Antibody variants against a glutaredoxin domain-containing protein

The target is a glutaredoxin domain-containing protein from Anaerofustis: MSFKMYGMNSCIDCINAKKLLKEKNINYELIEITEDTTSMKEFLKLRDNLNEFVKVRQRSTIGVPFFVFDDGKMTFDVDEAIEHYKK

The starting antibody Fv, numbered sequentially along each chain, is: VH: EVQLVESGGGVVQPGRSLRLSCAASGFTFLIYDMHWVRQAPGKGLEWVAVIRFFNDEKYYADSVKGRFTISRDNSKSTLYLQMNNLRAEDTAVYYCARAISPVSSGGKKPGSNLDYWGQGTLVTVSS VL: QSVLTQPPSVSAAPGQKVTISCSGSSSNIGRSSVSWYQQLPGTAPKLLIYDNNKRPSGIPDRFSGSKSGTSATLGITGLQTGDEADYYCGTYDSSLNRVVFGGGTKLTVL

Co-folded model of the target and the binder:
């Protein structure tokens, strides 16, 4: 199951997630949210509007890494993403 | 289960208007690009319009530009097609369809692989 | 006139193999992925193949897709009478900024 990962180069959890995904030879689309305004706006539409981000908004955290699968499954957890990928 | 259910079709005279609705369920509607595709009786598929996720960008076939407006209400998980100044050539079954890939990049091409379709609603434009 | 060209009809016997072609251009098939749709009589279209050669869940592997240059092909093996339907290719056209479909191919299983 194919997925996108939203992340930032300065985020340690994103760095660790990318390392783990590479180690397991998993292909995915990386959206670096700091690369350009288009990528940032795409992420902000998700962060500002999805129920998955309620706690993120309440805690004033960024909400990365964030994984969105082609079947609509969404998670912040790289281990859940790896398990769903293999399905 | 993903479901798409169109409504609002009917028989109307040329020059009149209709509004089609498509009720979506079983998926996170707001993150998907949504399309209208029509099929005249005995003819092939003709793409009509797309609205990108989160009510972003809209694109239309040349045959409907200026007359049709696609819109969505993400809080109701509903897609709309406002059809003004209807013509005999607009007679068709109208399908709503979901693009398979959620969260298409803004400013890039809309998702064009349509994985779920509704049953369609018939619009007949006749004098 | 469809932007994508398909043969209007094909036929073959049960158990045989058939292919359906879809010809486009550099602005559509040449740059964008191809999808294929099956439309059984009186029903809505159903996605058979996406991203040129991938099958959604529930589509048997006797349906296959491929793309080369500006053309795409749908392959169906082990033909069954239930495969009798209209088949459409679809893709995005970057010069027209829209989704385009082929004119459709009627498959008859004799």
């Amino acid at each position: 199951m194919s997925f996108k990962m939203y992340g930032m180069n300065s985020c340690i959890d994103c760095i660790n997630a990318k390392k783990l995904l590479k180690e397991k030879n998993i292909n995915y689309e990386l959206i670096e949210i700091t690369e350009d305004t288009t990528s940032m706006k795409e992420f902000l539409k998700l962060r500002d509007n999805l129920n998955e981000f309620v706690k993120v908004r309440q805690r004033s955290t960024i909400g990365v890494p964030f994984f969105v699968f082609d079947d609509g499954k969404m998670t912040f957890d790289v281990d859940e993403a790896i398990e769903h990928y293999k399905k | 289960e993903v479901q798409l259910v169109e409504s609002g079709g009917g028989v109307v005279q040329p020059g009149r208007s209709l509004r089609l609705s498509c009720a979506a369920s079983g998926f996170t509607f707001l993150i998907y690009d949504m399309h209208w595709v029509r099929q005249a009786p005995g003819k092939g598929l003709e793409w009509v319009a797309v609205i990108r996720f989160f009510n972003d960008e809209k694109y239309y076939a040349d045959s409907v530009k200026g007359r049709f407006t696609i819109s969505r209400d993400n809080s109701k998980s509903t897609l709309y097609l406002q059809m003004n100044n209807l013509r005999a050539e607009d007679t068709a079954v109208y399908y709503c369809a979901r693009a398979i890939s959620p969260v298409s990049s803004g400013g890039k091409k809309p998702g064009s692989n349509l994985d779920y379709w509704g049953q369609g609603t018939l619009v007949t434009v006749s004098s | 006139q469809s932007v994508l060209t398909q043969p209007p009809s094909v036929s073959a016997a049960p158990g045989q193999k058939v292919t359906i072609s879809c010809s486009g251009s550099s602005s559509n098939i040449g740059r964008s992925s191809v999808s294929w749709y099956q439309q059984l009589p009186g029903t809505a279209p159903k996605l058979l193949i996406y991203d040129n050669n991938k099958r959604p869940s529930g589509i048997p592997d006797r349906f296959s897709g491929s793309k080369s240059g500006t053309s795409a092909t749908l392959g169906i093996t082990g033909l069954q009478t239930g495969d009798e339907a209209d088949y459409y290719c679809g893709t995005y056209d970057s010069s027209l900024n829209r989704v385009v479909f082929g004119g459709g191919t009627k498959l008859t299983v004799l």

Every structure and binding effect described here is predicted by computation rather than measured.

What happens with heavy F54L, where the phenylalanine rests against target K45 and N49? Predicted binding is about the same. Leucine touches the same residues, which suggests that these contacts do not need an aromatic ring. The starting design remains the reference.

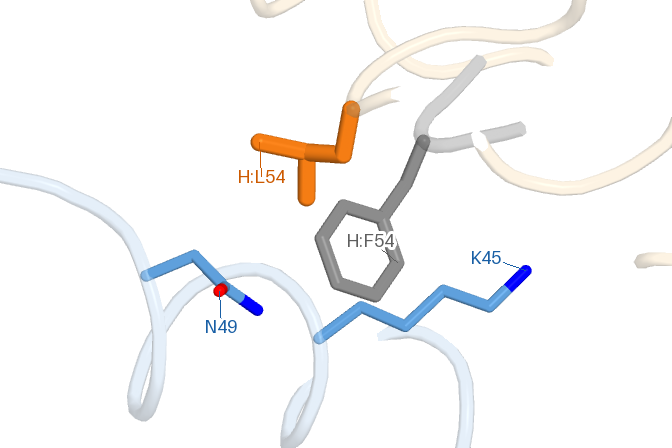
Heavy F54L beside target K45 and N49, with the old side chain in gray, the new one in orange and target residues in blue. These views use one predicted model apiece and draw its polar contacts as dashes; some don't hold up in repeat predictions, and the text doesn't count them.

How does heavy S101R/G106P fare, given that S101 only grazes target D70, and G106 target T38 and E42? Predicted affinity rises, and this variant becomes the reference. R101 lies against D70 and forms a salt bridge with it, while P106 meets T38. Charge pairing and a stiffer loop may both help, apparently outweighing the loss of heavy Y32's hydrogen bond to target G72 and heavy P102's contacts with target K4 and V68.

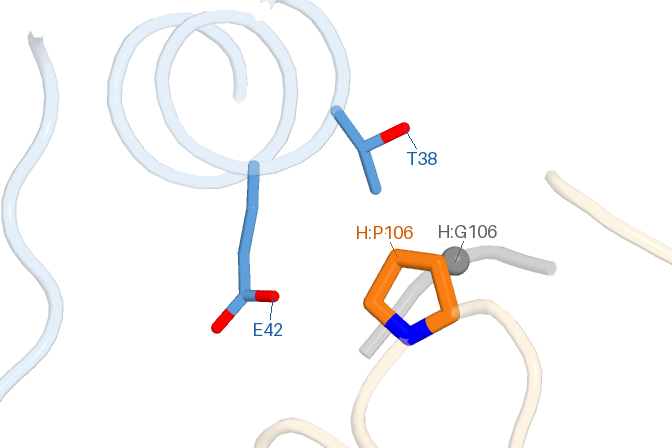
Heavy G106P with target T38 and E42.

What does heavy P102S/P106G do, replacing prolines that sit against target D70 and T38, respectively? The modelled interface deteriorates sharply, and no reliable bound arrangement emerges. Proline restricts the backbone, so removing both may leave CDR-H3 too flexible, though their separate effects are unknown.

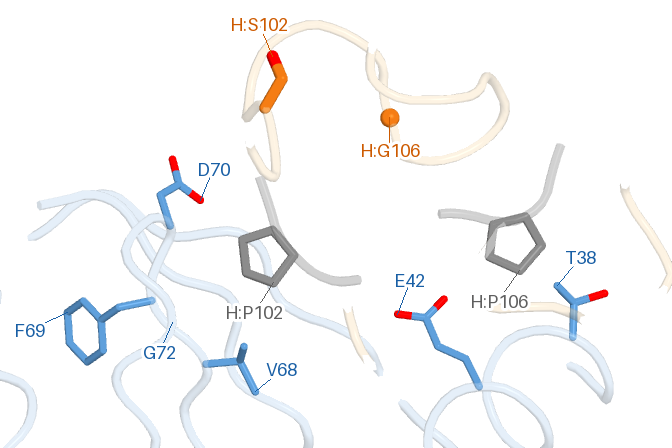
Heavy P102S/P106G laid onto the reference pose, with target T38, E42, V68 and D70.

What about heavy D56Y/V103N/S105Q? D56 forms a salt bridge with target K45, V103 touches target E42 and hydrogen-bonds through its backbone to target K4, and S105 brushes target K4, E29 and E42. Predicted binding is much weaker, with no dependable placement on the target. Losing the charge pair or making position 103 polar could each be responsible.

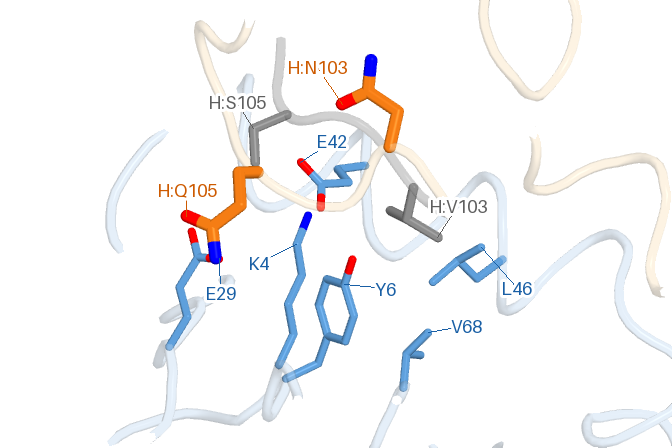
Heavy V103N/S105Q laid onto the reference pose, near target K4, E29, E42 and V68.

Where does heavy Y32N/P102L lead, with Y32 just reaching target D71 and G72, and P102 against target D70? The result is a large predicted loss, and the complex is too uncertain to read contacts from. The variant gives up both an aromatic surface and a backbone constraint, and either might matter.

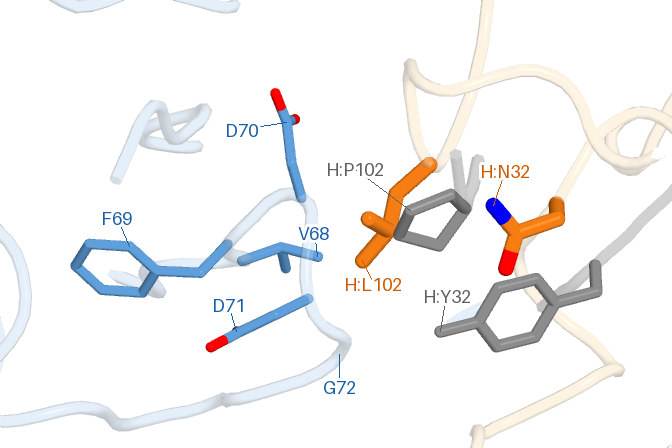
Heavy Y32N/P102L near target D70, D71 and G72.

How does heavy Y32W alone affect that light contact with target D71 and G72? The modelled interface improves, making this the reference. Tryptophan settles against D71, probably because its broader ring reaches a loop that tyrosine only skims.

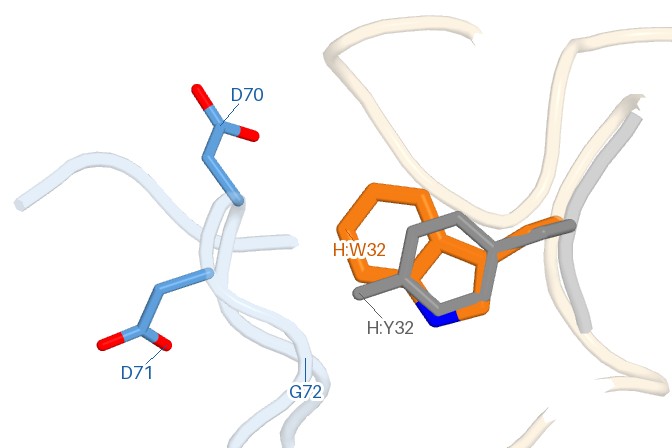
Heavy Y32W with target D70, D71 and G72.

What follows from heavy S104L, at a serine in marginal contact with target K4? Predicted affinity falls steeply. Leucine reaches target E42, L46 and V68, and heavy S105 gains a hydrogen bond to E42. However, heavy I31, F53 and P106 lose their packing against target L50, K45 and T38, respectively. The bulkier side chain seems to make its contacts by displacing others.

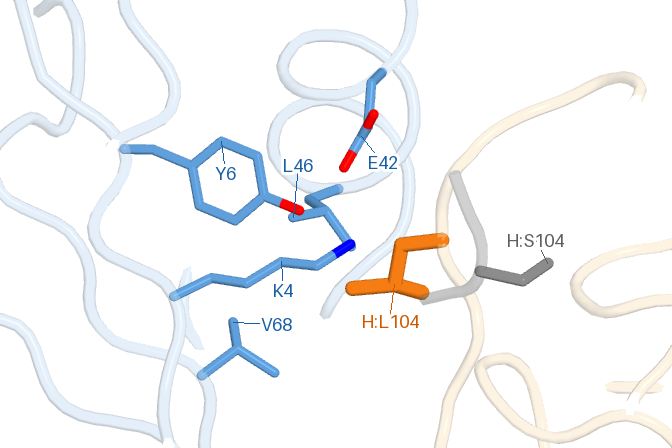
Heavy S104L among target K4, E42, L46 and V68.

How does heavy F54G/N113Q compare, when F54 lies against target K45 and N49 and N113 has no lasting target contact? It is superior by the score and becomes the reference. Neither new residue holds a steady contact, but heavy R52 gains a salt bridge with target E42, heavy S105 hydrogen-bonds to target E29, and heavy P106 moves from target T38 to target I31. Heavy R101 loses its salt bridge to target D70. Removing the ring may let the loops settle differently, although N113Q could contribute.

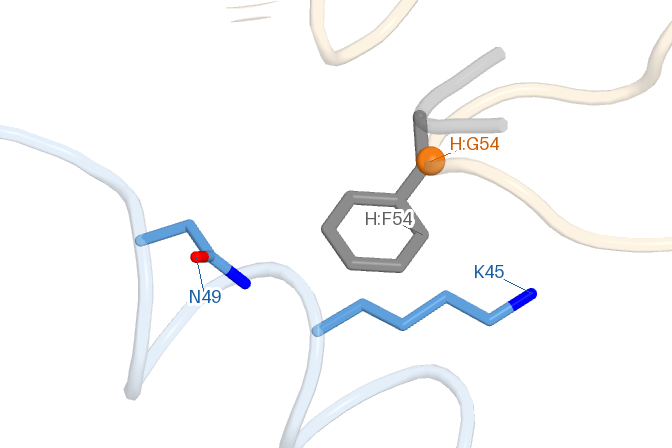
Heavy F54G with target K45 and N49.

What comes of heavy S104A together with light Y92W/R98A? S104 now brushes target E42, and neither light residue steadily touches the target. There is a predicted gain, and all three substitutions enter the reference. A104 still only brushes E42, the light residues remain out of steady contact, and heavy V103 loses its packing against target L46. The contacts do not explain the gain.

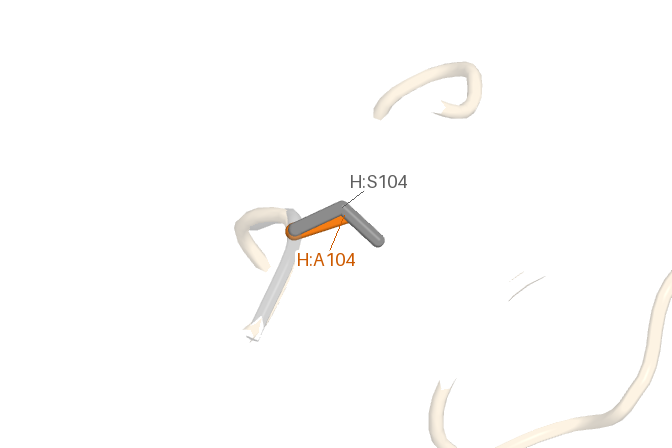
Heavy S104A, with no target residue close enough to be drawn.

What is the effect of heavy F53L/G54A/G107T? F53 rests on target E42 and L46, while G54 skims target E42 and K45, and G107 target T38. Predicted binding is far weaker. L53 shifts to K45, adding a backbone hydrogen bond, A54 makes only faint contact, and T107 makes no steady one. Heavy P102 gains target V68, but heavy V103 loses it, heavy P106 leaves target S39, and the salt bridge from heavy R52 to E42 disappears. Any of the substitutions could cause this shift.

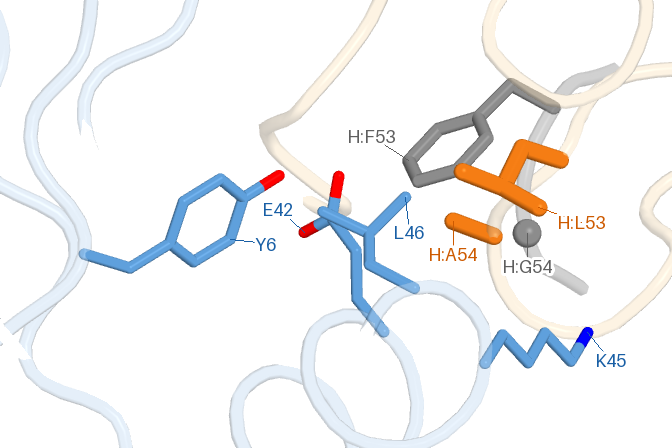
Heavy F53L/G54A near target E42, K45 and L46.

How does heavy R101H fare, where the arginine lies along target D70? Predicted affinity falls. Histidine scarcely reaches D70, and being shorter and mostly uncharged, it is probably a poorer partner for this acidic residue.

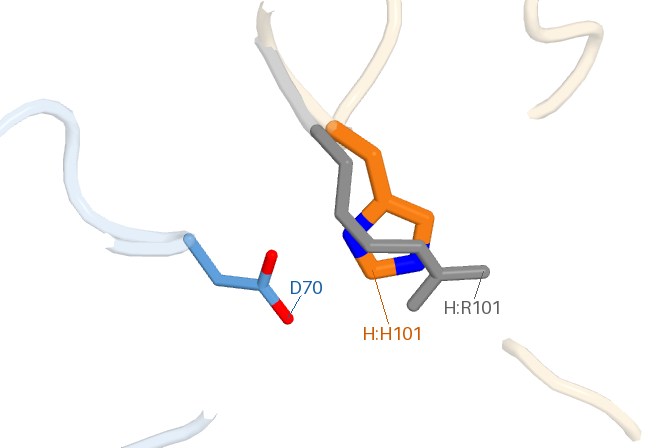
Heavy R101H beside target D70.

And what of heavy L30G/R101K, with L30 against target N49 and L50, and R101 against target D70? This variant is far inferior by the score. K101 keeps the contact with D70, whereas G30 has no steady partner. Losing leucine's nonpolar contact is the likelier cause, but lysine is not tested alone.

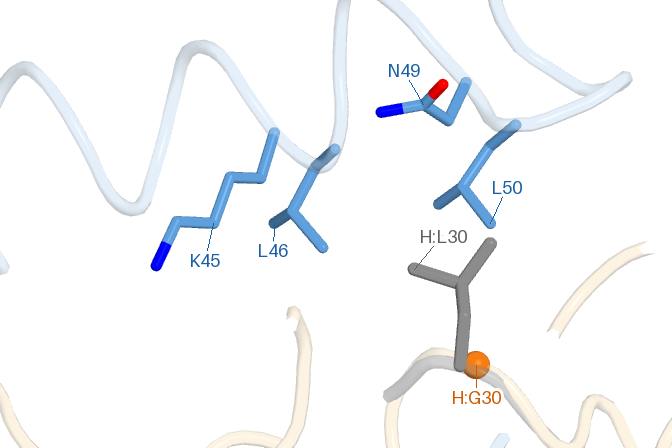
Heavy L30G near target N49 and L50.

What does heavy G54N do at a glycine that lightly touches target E42 and K45? The modelled interface deteriorates greatly, even though asparagine packs against E42 and heavy V103 regains target L46. The contacts offer no clear explanation. Phenylalanine and leucine were accommodated earlier, so the present loop arrangement may have come to depend on glycine's small size or backbone freedom.

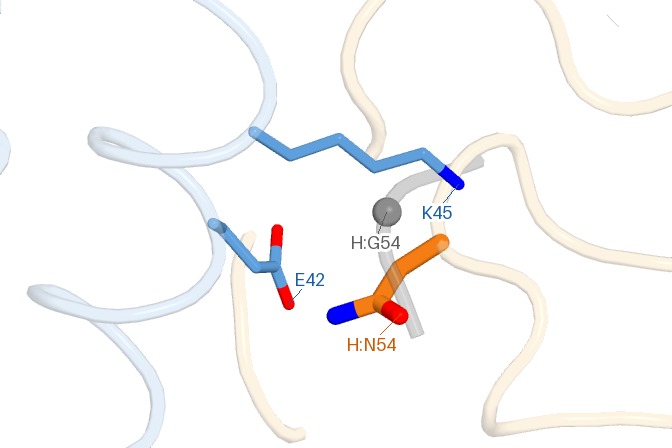
Heavy G54N with target E42 and K45.

What happens with heavy L30K/V103D? L30 touches target N49 and L50, while V103 sits against target K4 and V68, its backbone hydrogen-bonded to K4. Predicted affinity drops sharply, and no trustworthy complex is obtained. Both substitutions put a charge beside a nonpolar target residue, where shedding water is likely to be costly.

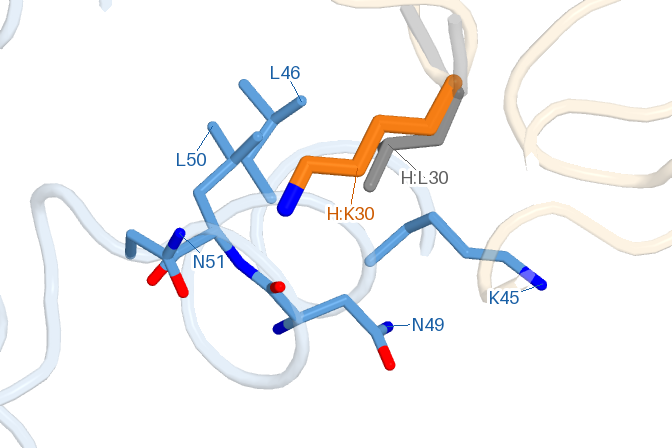
Heavy L30K laid onto the reference pose, near target K45, L46, N49 and L50.

How does heavy P102Y/A104V/P106A turn out, given that P102 contacts target D70, A104 grazes target E42, and P106 contacts target I31 and S39? It brings a large predicted loss and leaves the binding position uncertain. Removing both prolines again may loosen the loop, and extra bulk at 102 or 104 may crowd it.

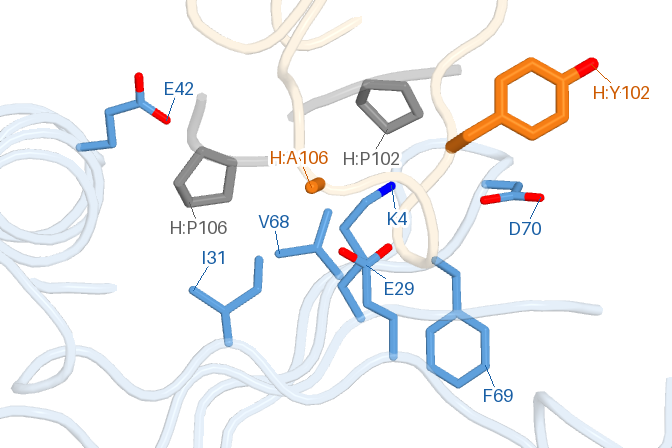
Heavy P102Y/P106A laid onto the reference pose, near target I31, E42, V68 and D70.

What results from heavy L30V/F53W, where L30 meets target N49 and L50, and F53 target E42 and L46? Predicted binding weakens greatly. Valine hardly reaches leucine's partners. Tryptophan keeps phenylalanine's and adds packing and a backbone hydrogen bond with target K45. Heavy P106 gains target T38, but heavy V103 trades its packing on target K4 and V68 for E42, and heavy R52 loses its salt bridge. Too little reach at 30, too much bulk at 53, or both may be at work.

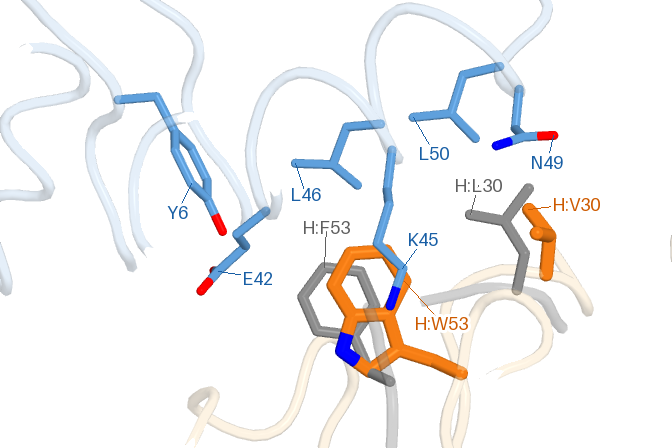
Heavy L30V/F53W with target E42, K45, L46, N49 and L50.

What about heavy I31Q, at an isoleucine lying against target L50 and M74? The variant is far inferior by the score, and its placement is unreliable. As the only substitution, it gives direct evidence about this position, where a polar amide probably suits the greasy leucine and methionine surface poorly.

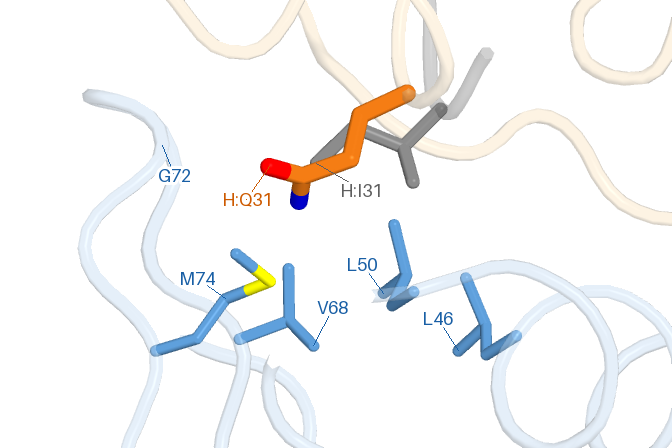
Heavy I31Q near target L46, L50, V68 and M74.

How does heavy P106L compare, replacing the proline against target I31 and S39? Predicted affinity falls. Leucine lies instead against target K41, E42 and K45, with a backbone hydrogen bond to E42. Heavy F53 gains K45, heavy V103 swaps its packing on target K4 and V68 for E42 and L46, and heavy R52 loses its salt bridge. Proline appears to hold the loop in a more favorable position.

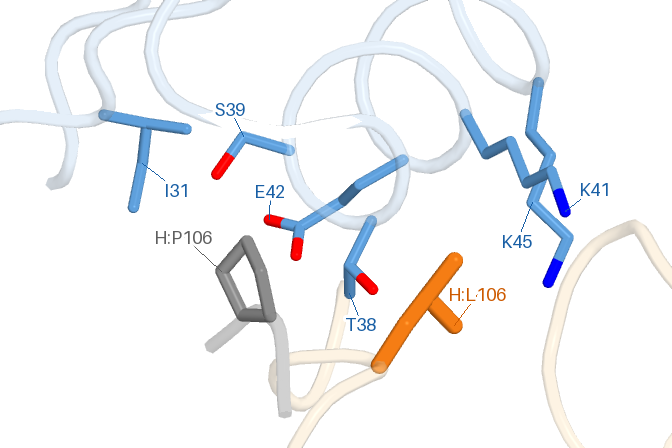
Heavy P106L with target I31, S39, K41, E42 and K45.

The best design carries heavy Y32W/F54G/S101R/S104A/G106P/N113Q and light Y92W/R98A. Its interface is confidently modelled, and its predicted binding is far stronger than at the start. Its sequence is: VH: EVQLVESGGGVVQPGRSLRLSCAASGFTFLIWDMHWVRQAPGKGLEWVAVIRFGNDEKYYADSVKGRFTISRDNSKSTLYLQMNNLRAEDTAVYYCARAIRPVASPGKKPGSQLDYWGQGTLVTVSS VL: QSVLTQPPSVSAAPGQKVTISCSGSSSNIGRSSVSWYQQLPGTAPKLLIYDNNKRPSGIPDRFSGSKSGTSATLGITGLQTGDEADYYCGTWDSSLNAVVFGGGTKLTVL

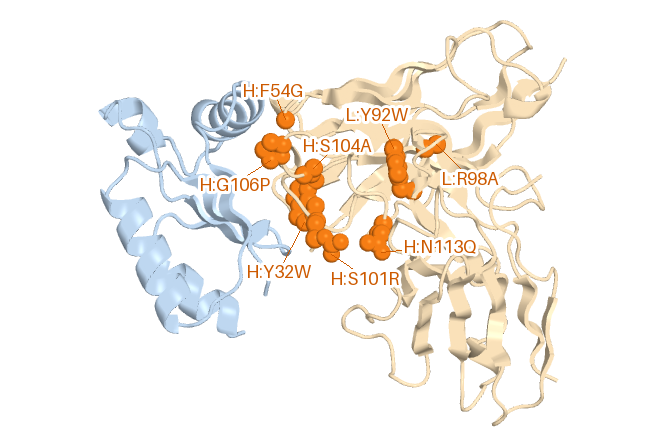
The final complex, with the target in pale blue, the binder in pale orange and side chains that differ from the start as orange spheres.

The predictions favor an interface carried by the heavy chain. In CDR-H1, they favor nonpolar L30 and I31 over target L50 and M74, with T28 also touching M74, and a broad W32 ring against target D71. In CDR-H2, the favored arrangement pairs positively charged R52 with target E42, sets F53 against target E42 and L46, and has glycine at 54. In CDR-H3, it places a long, basic R101 beside target D70, prolines at 102 and 106, nonpolar V103 against target K4 and V68, a small residue at 104, and polar S105 hydrogen-bonded to target E29. Evidence for heavy 30, 53, 102 and 103 comes only from combined substitutions, and heavy 52 is never varied.

The predictions argue against polar or charged side chains on the nonpolar patches, bulk at heavy 104, and removing the CDR-H3 prolines. They also disfavor new contacts that displace existing ones, especially heavy R52 with target E42 and heavy V103 with target V68.